Researcher: The target is a surface-adhesin protein E-like domain-containing protein from an Actinomycetota bacterium, possibly just one domain: MVLLLLLVSMNVLAELNKAFESADGFAEWSSVFESVDGNETIYVDFKSIRKIGNNKVELWYLLDFKKTQQSVNYSYLSSVMHDEFDCDKKIIHMLNLSFYSANMRSGEVVWSNSNIKEKPQSIMVGTSTETVFKLACGKK

The starting binder is a nanobody: EVQLVESGGGLVQAGESLRLSCAASGSLSNVITMGWYRQPPGKQREGVAAIILGENIVYAESVKGRFAISKANAKNTVYLQMNSLRPEDTAVYYCKVLLIGASYWGQGTQVTVSS

Co-folded model of the target and the binder:
């Protein structure tokens, strides 16, 4: 009850079993969070979760937007992230970020960075990043 | 929850400078983009400058060399230095922050450049 409510609270229950085929292969996107204004939904590909040693995991997850996000020189409707979590230290390290012109990782890649220079950061309590962290690390 | 408040707008003459500030109330973590947008009179909102993942800076072609975006992490503030202002820079200027799982817009600050 409590775990299900934390994962599927509000309006996301119907999205948990959603699957969507990606341009780079076979991904199964499960909705795990929706923003308060409903514009942004976070999907996780649970099959992408892999242990990489020393209590670390990596995964692919996706931000999907109902409204077109305008940047300076391009527009996008989804972004795909590849992150590493340290499950013991509660640290996130962003490895890859790509913006896509259409929903759910479809259309064209309009911007990407696979060599992110930002240092690993602590995950703050109460954030949507913490929600993804808990799911990826298989914990509370 | 985060609220963004822009300041620094006003009426200036062409060729002058203004510095806009956008102060965030609350904690900014896991920021994907921070940026400035503007809505000229009677036109759609357009991007002006953005910082992506705290390092990649992009400018609209019309403002390159005149505008500079920067941030002060200790103050949770993003700035837009606007030099050599032109009448066509007249607009309401908005800041926007995109986080993982949330996004926020400021309410805007008016910049008017007279010829």
């Amino acid at each position: 009850m409590v775990l299900l409510l934390l994962l599927v609270s509000m309006n996301v229950l119907a999205e948990l079993n959603k699957a969507f085929e990606s341009a780079d292969g076979f991904a199964e996107w499960s909705s795990v969070f929706e923003s308060v204004d409903g514009n942004e939904t976070i999907y996780v590909d649970f099959k992408s979760i892999r242990k990489i040693g020393n209590n670390k995991v990596e995964l692919w997850y996706l931000l999907d937007f109902k409204k077109t996000q305008q940047s300076v020189n391009y527009s996008y409707l989804s972004s795909v992230m590849h992150d590493e979590f340290d499950c013991d230290k509660k640290i996130i390290h962003m490895l890859n970020l790509s913006f896509y012109s259409a929903n759910m990782r479809s259309g064209e890649v309009v911007w990407s960075n696979s060599n992110i220079k930002e240092k690993p950061q602590s995950i703050m309590v109460g954030t949507s990043t913490e929600t993804v962290f808990k799911l990826a690390c298989g914990k509370k | 929850e985060v609220q963004l408040v822009e300041s620094g707008g006003g009426l200036v003459q062409a060729g002058e400078s203004l510095r806009l500030s956008c102060a965030a109330s609350g904690s900014l973590s896991n920021v994907i983009t921070m940026g400035w947008y503007r809505q000229p009179p009677g036109k759609q909102r357009e991007g002006v400058a953005a910082i992506i993942l705290g390092e990649n800076i992009v400018y609209a072609e019309s403002v390159k060399g005149r505008f500079a975006i920067s941030k002060a992490n200790a103050k949770n503030t993003v700035y837009l230095q606007m030099n050599s202002l032109r009448p066509e820079d007249t607009a309401v200027y908005y800041c926007k922050v995109l986080l993982i799982g949330a996004s926020y817009w400021g309410q805007g600050t008016q910049v008017t450049v007279s010829s």

What does the site look like?

Modeller: It spans target strands bearing E40, Y61, F65, L97, F99 and W111, neighbouring loops, and a helix bearing S128 and T129. All three nanobody CDRs reach it, as does framework Y37. Numbering is sequential along each chain, not an antibody scheme. All structures and outcomes here are computed, not measured.

Researcher: Each trial alters the best design so far, the parent. Is N30D in CDR1, with K96P in CDR3, deleterious to binding?

Modeller: Yes, severely, in the prediction. Binder N30 hydrogen-bonds to target T129, and binder K96 to target Q69, but the variant has no reliable placement. Proline may distort the base of CDR3, though either swap could be responsible.

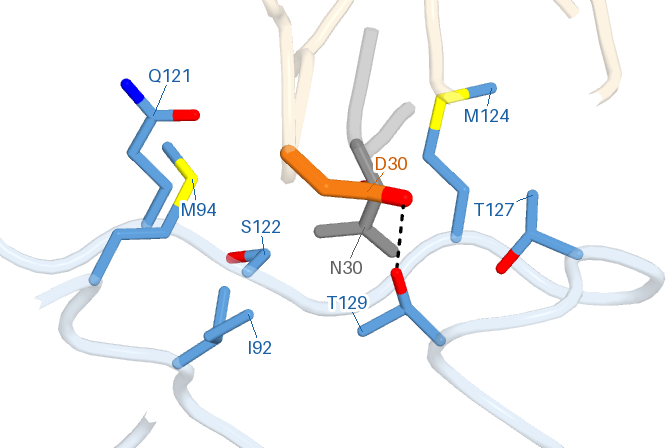
N30D near target Q121, M124 and T129, with the old side chain gray, the new one orange and target residues blue. These views use one predicted model apiece and draw its polar contacts as dashes; some don't hold up in repeat predictions, and the text doesn't count them.

Researcher: After L98V in CDR3, how does the binder compare with the parent?

Modeller: Predicted binding is comparable. The shorter valine loses leucine's contact with target F65, and the binder's K96 bond to Q69 also goes. Binder L53 gains target M94 and W111, perhaps compensating. The parent stays.

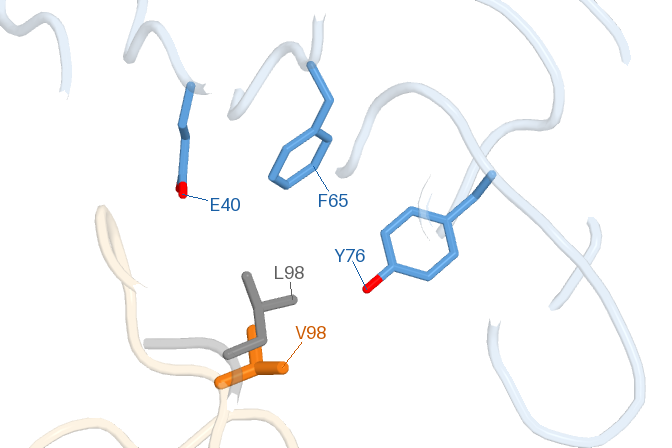
L98V with target E40, F65 and Y76.

Researcher: Do E55I in CDR2 and I100S in CDR3 together increase binding, decrease it or leave it unchanged?

Modeller: A large decrease is predicted. Binder E55 bonds to the target's K117 backbone, which an isoleucine side chain cannot do, and serine removes the bulk that I100 sets against target Y61 and M81. No dependable complex emerges, and the two effects cannot be separated.

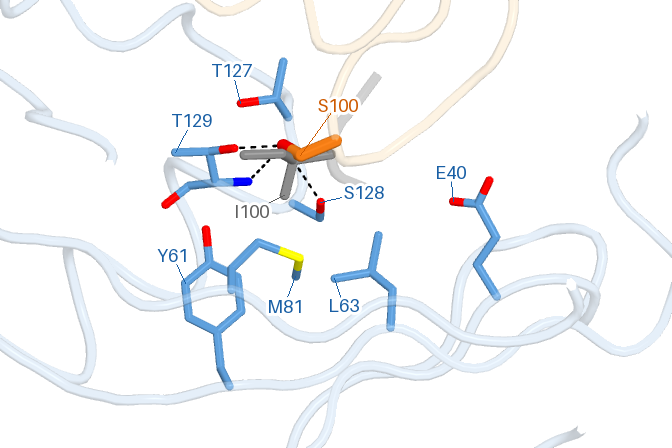
I100S with target Y61, M81 and S128.

Researcher: Does A102P in CDR3 make a weaker binder?

Modeller: Yes, much weaker by prediction. The binder's A102 backbone hydrogen-bonds to target E40. Proline has no amide hydrogen to donate and restricts the loop, which probably explains why the variant finds no convincing position.

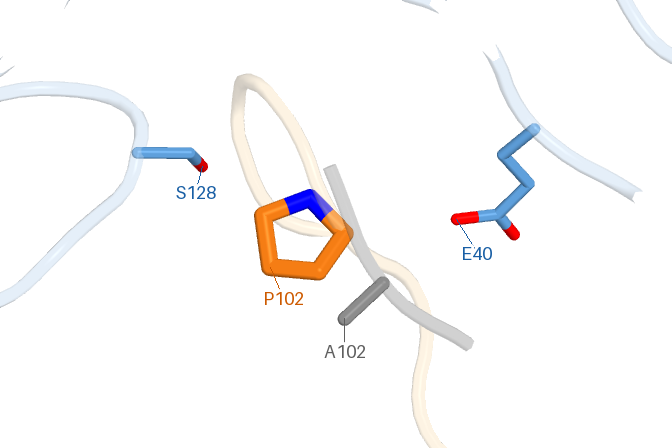
A102P with target E40 and S128.

Researcher: Is I100T with A102V, both in CDR3, harmful?

Modeller: Yes, the modelled loss is large, with no trustworthy arrangement on the target. Threonine brings polarity beside target Y61 and M81, while valine may crowd the backbone bond to target E40. Either could matter.

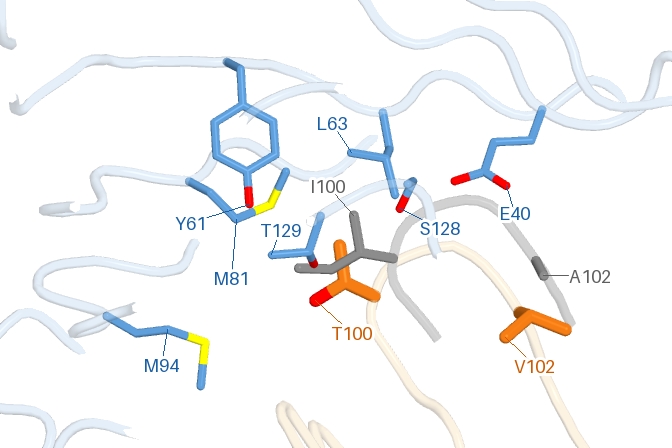
I100T and A102V with target E40, Y61, M81 and S128.

Researcher: How does N30I in CDR1 compare with the parent?

Modeller: It is predicted to bind better. Asparagine's hydrogen bond to target T129 gives way to isoleucine resting against target I92 and Q121, suggesting that this spot suits a hydrophobic group. Binder L53, E55 and V58 also gain contacts, while I100 loses target M81. This becomes the parent.

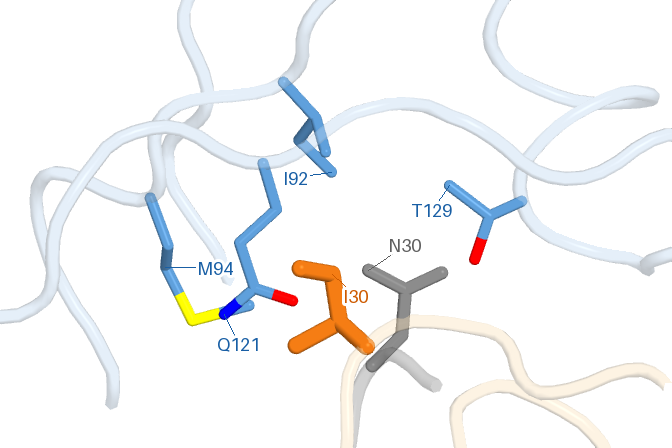
N30I with target I92, M94, Q121 and T129.

Researcher: How would you classify the effect of I52M in CDR2?

Modeller: Predicted binding falls sharply. Methionine meets target F99 and W111 just as isoleucine does, but binder E55 loses its bonds to the target's K117 and E118 backbone. Branched isoleucine may hold CDR2 in a shape that flexible methionine does not.

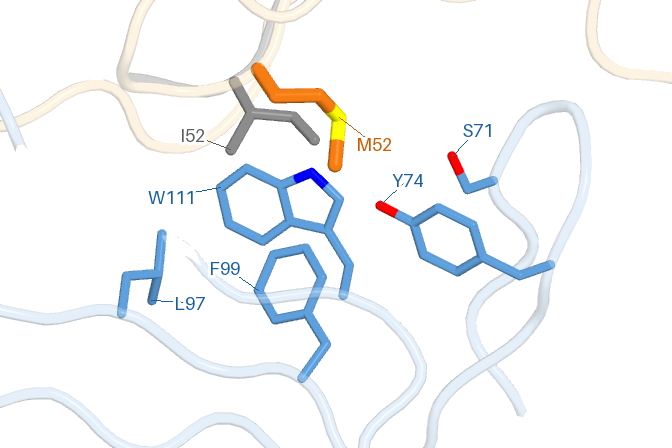
I52M with target L97, F99 and W111.

Researcher: Does Y59K in CDR2, with K96E in CDR3, weaken the binder?

Modeller: No, expected binding is about unchanged, so the parent stays. Binder position 59 only grazes target V72 and N73 with either side chain. E96 loses lysine's bond to target Q69, so that bond appears dispensable.

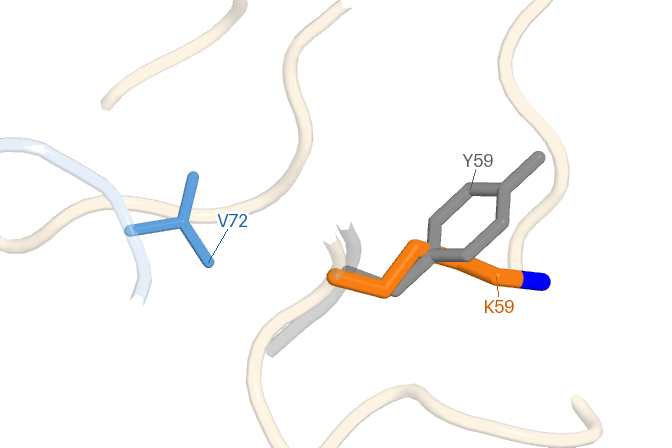
Y59K with target V72.

Researcher: Is S29D in CDR1 deleterious?

Modeller: No, it is predicted to help. Serine simply lies against target T127. Aspartate keeps that contact and hydrogen-bonds to the backbone and side chains of target S128 and T129. It probably caps the start of the helix, where exposed amide groups welcome a negative charge. Binder I30 also gains T129, though S103 loses a bond to target E40. This is the new parent.

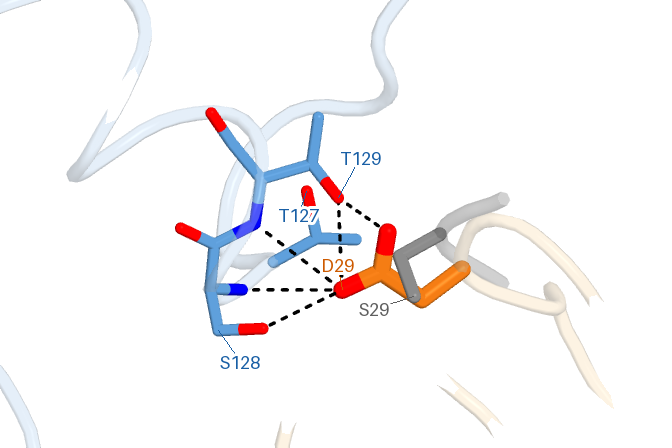
S29D with target T127, S128 and T129.

Researcher: How does I100V in CDR3 measure up to the parent?

Modeller: The two are comparable in the prediction. Valine gives up contact with target Y61 but keeps the backbone bond to target S128, so isoleucine's extra carbon seems unnecessary. The parent is retained.

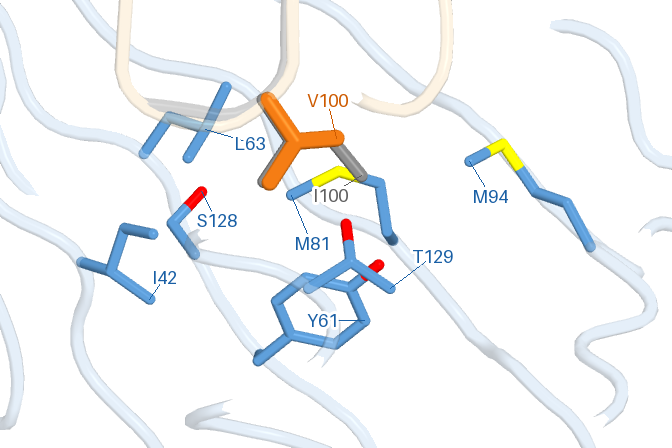
I100V with target Y61, L63 and S128.

Researcher: Does D29V in CDR1 raise binding, lower it or make no difference?

Modeller: It lowers predicted binding greatly. Valine touches target M124, but its side chain cannot make aspartate's bonds to S128 and T129, and binder I30 loses T129 too. Hydrophobic contact seems a poor substitute for the helix cap.

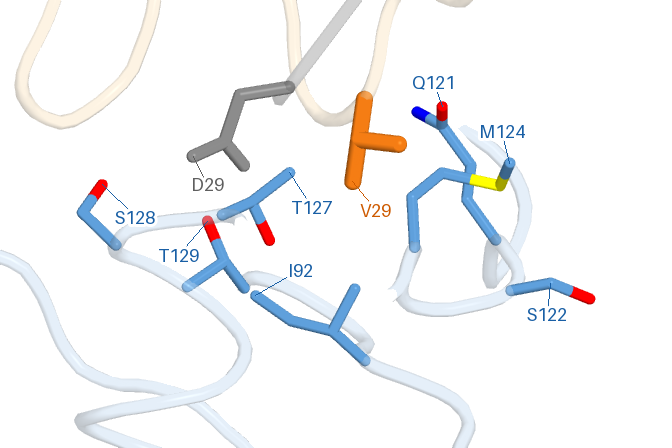
D29V with target M124, T127, S128 and T129.

Researcher: Do L53S in CDR2 and G101F in CDR3 make a weaker binder?

Modeller: Yes, far weaker as modelled. Serine abandons leucine's hydrophobic patch of target M94, L97 and I116. Phenylalanine reaches target I42, Y61 and the helix, but glycine's backbone bond to E40 disappears. Either loss could outweigh the added contacts.

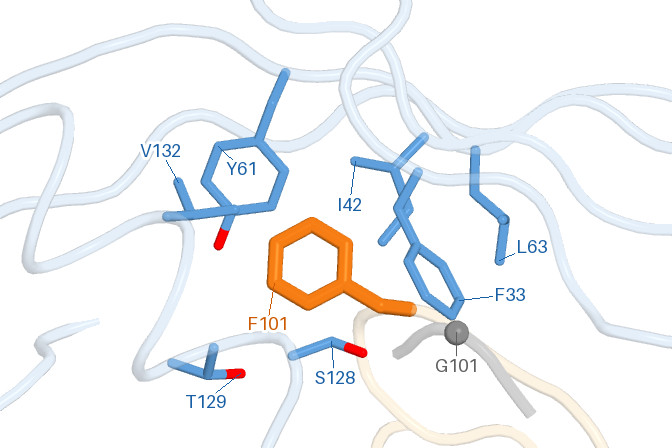
G101F with target I42, Y61, S128, T129 and V132.

Researcher: Is L99R in CDR3 detrimental?

Modeller: Yes, it is predicted to bind worse. Leucine only brushes target E40 and L63, whereas arginine reaches target T127. Binder D29 shifts toward M124 and T127 and loses its bonds to the S128 and T129 backbone, so arginine may be disturbing the cap.

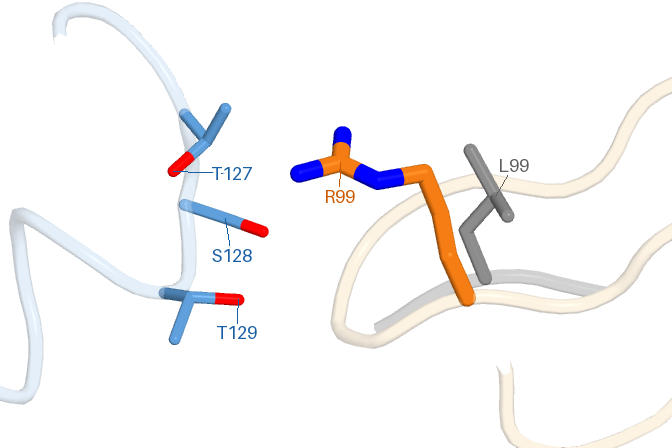
L99R with target T127, S128 and T129.

Researcher: With E55Y and Y59F in CDR2, how does the binder compare?

Modeller: Its predicted binding is far worse. Binder E55 bonds to the target's K117 and E118 backbone, despite the nearby negative charge of E118; tyrosine merely leans on K117. Position 59 stays peripheral, making E55Y the likelier cause, though it is not isolated.

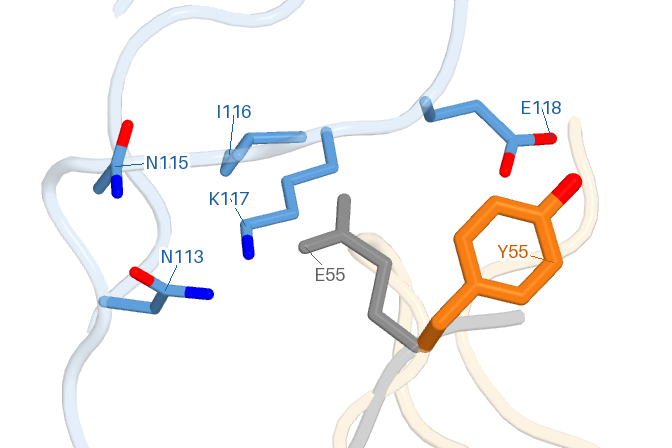
E55Y with target I116, K117 and E118.

Researcher: Is binding increased, decreased or unchanged by D29E in CDR1?

Modeller: Greatly decreased, in the prediction. Glutamate keeps the charge and bonds to target M124, T127 and T129, but loses S128 and the T129 backbone. It is probably too long to cap the helix as aspartate does.

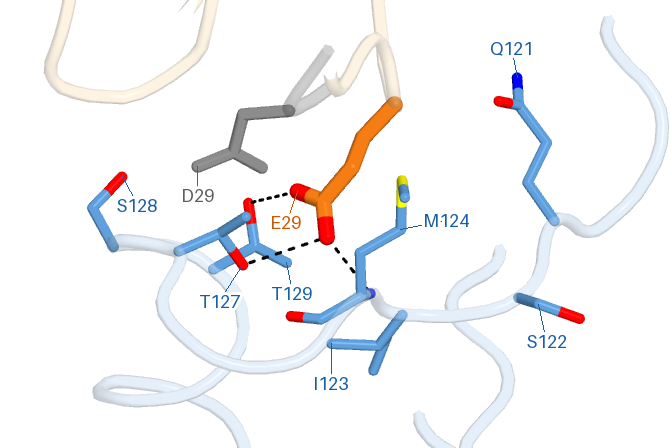
D29E with target M124, T127, S128 and T129.

Researcher: Does V58E in CDR2, with I100V in CDR3, weaken the binder?

Modeller: No, predicted binding is stronger. Binder V58 touches target V72 and N73; glutamate keeps V72, lies along Y74 and hydrogen-bonds to S71 and Y74, whose hydroxyls suit a carboxylate. V100 retains its backbone bond to target S128. Since I100V alone is neutral on this parent, V58E probably supplies the gain. Both swaps are kept.

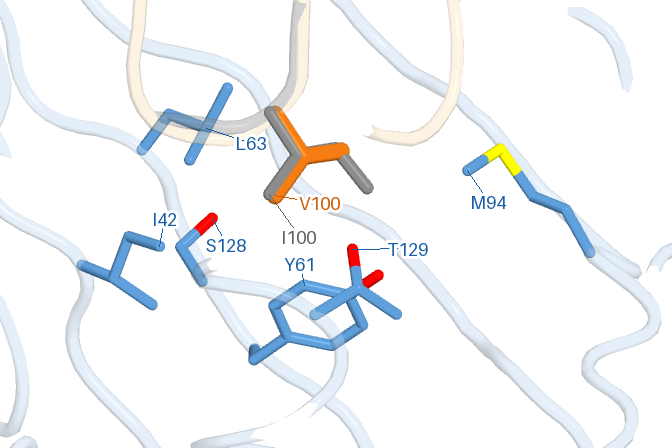
I100V with target Y61, L63, M94 and S128.

Researcher: Which design is best overall?

Modeller: That one, carrying S29D, N30I, V58E and I100V. It has a confidently modelled interface and is predicted to bind far better than the start: EVQLVESGGGLVQAGESLRLSCAASGSLDIVITMGWYRQPPGKQREGVAAIILGENIEYAESVKGRFAISKANAKNTVYLQMNSLRPEDTAVYYCKVLLVGASYWGQGTQVTVSS

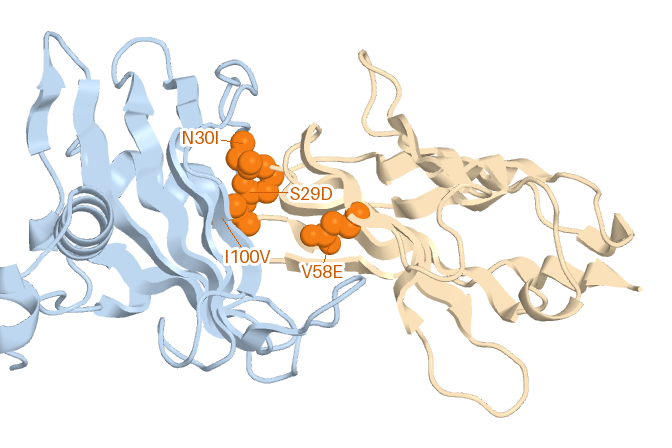
The whole final complex, with the target pale blue, the binder pale orange and side chains that differ from the start as orange spheres.

Researcher: What does this target want from a binder?

Modeller: The predictions favor precisely placed acidic groups around a hydrophobic centre. Binder D29 fits the target helix at S128 and T129, E55 holds the K117 and E118 backbone, and E58 meets S71 and Y74. Hydrophobic I30 suits target I92, while I32, I52 and L53 cover the surface formed by target M94, L97, F99 and W111.

In CDR3, they favor isoleucine or valine at 100, with its backbone bonded to target S128, followed by small G101 and A102 presenting their backbone to target E40. Binder positions 59, 96 and 98 tolerate some change.

The predictions disfavor valine or glutamate at 29, methionine at 52, arginine at 99 and proline at 102. Replacing L53, E55 or G101, or making position 100 polar, also looks risky, although that evidence comes only from paired swaps.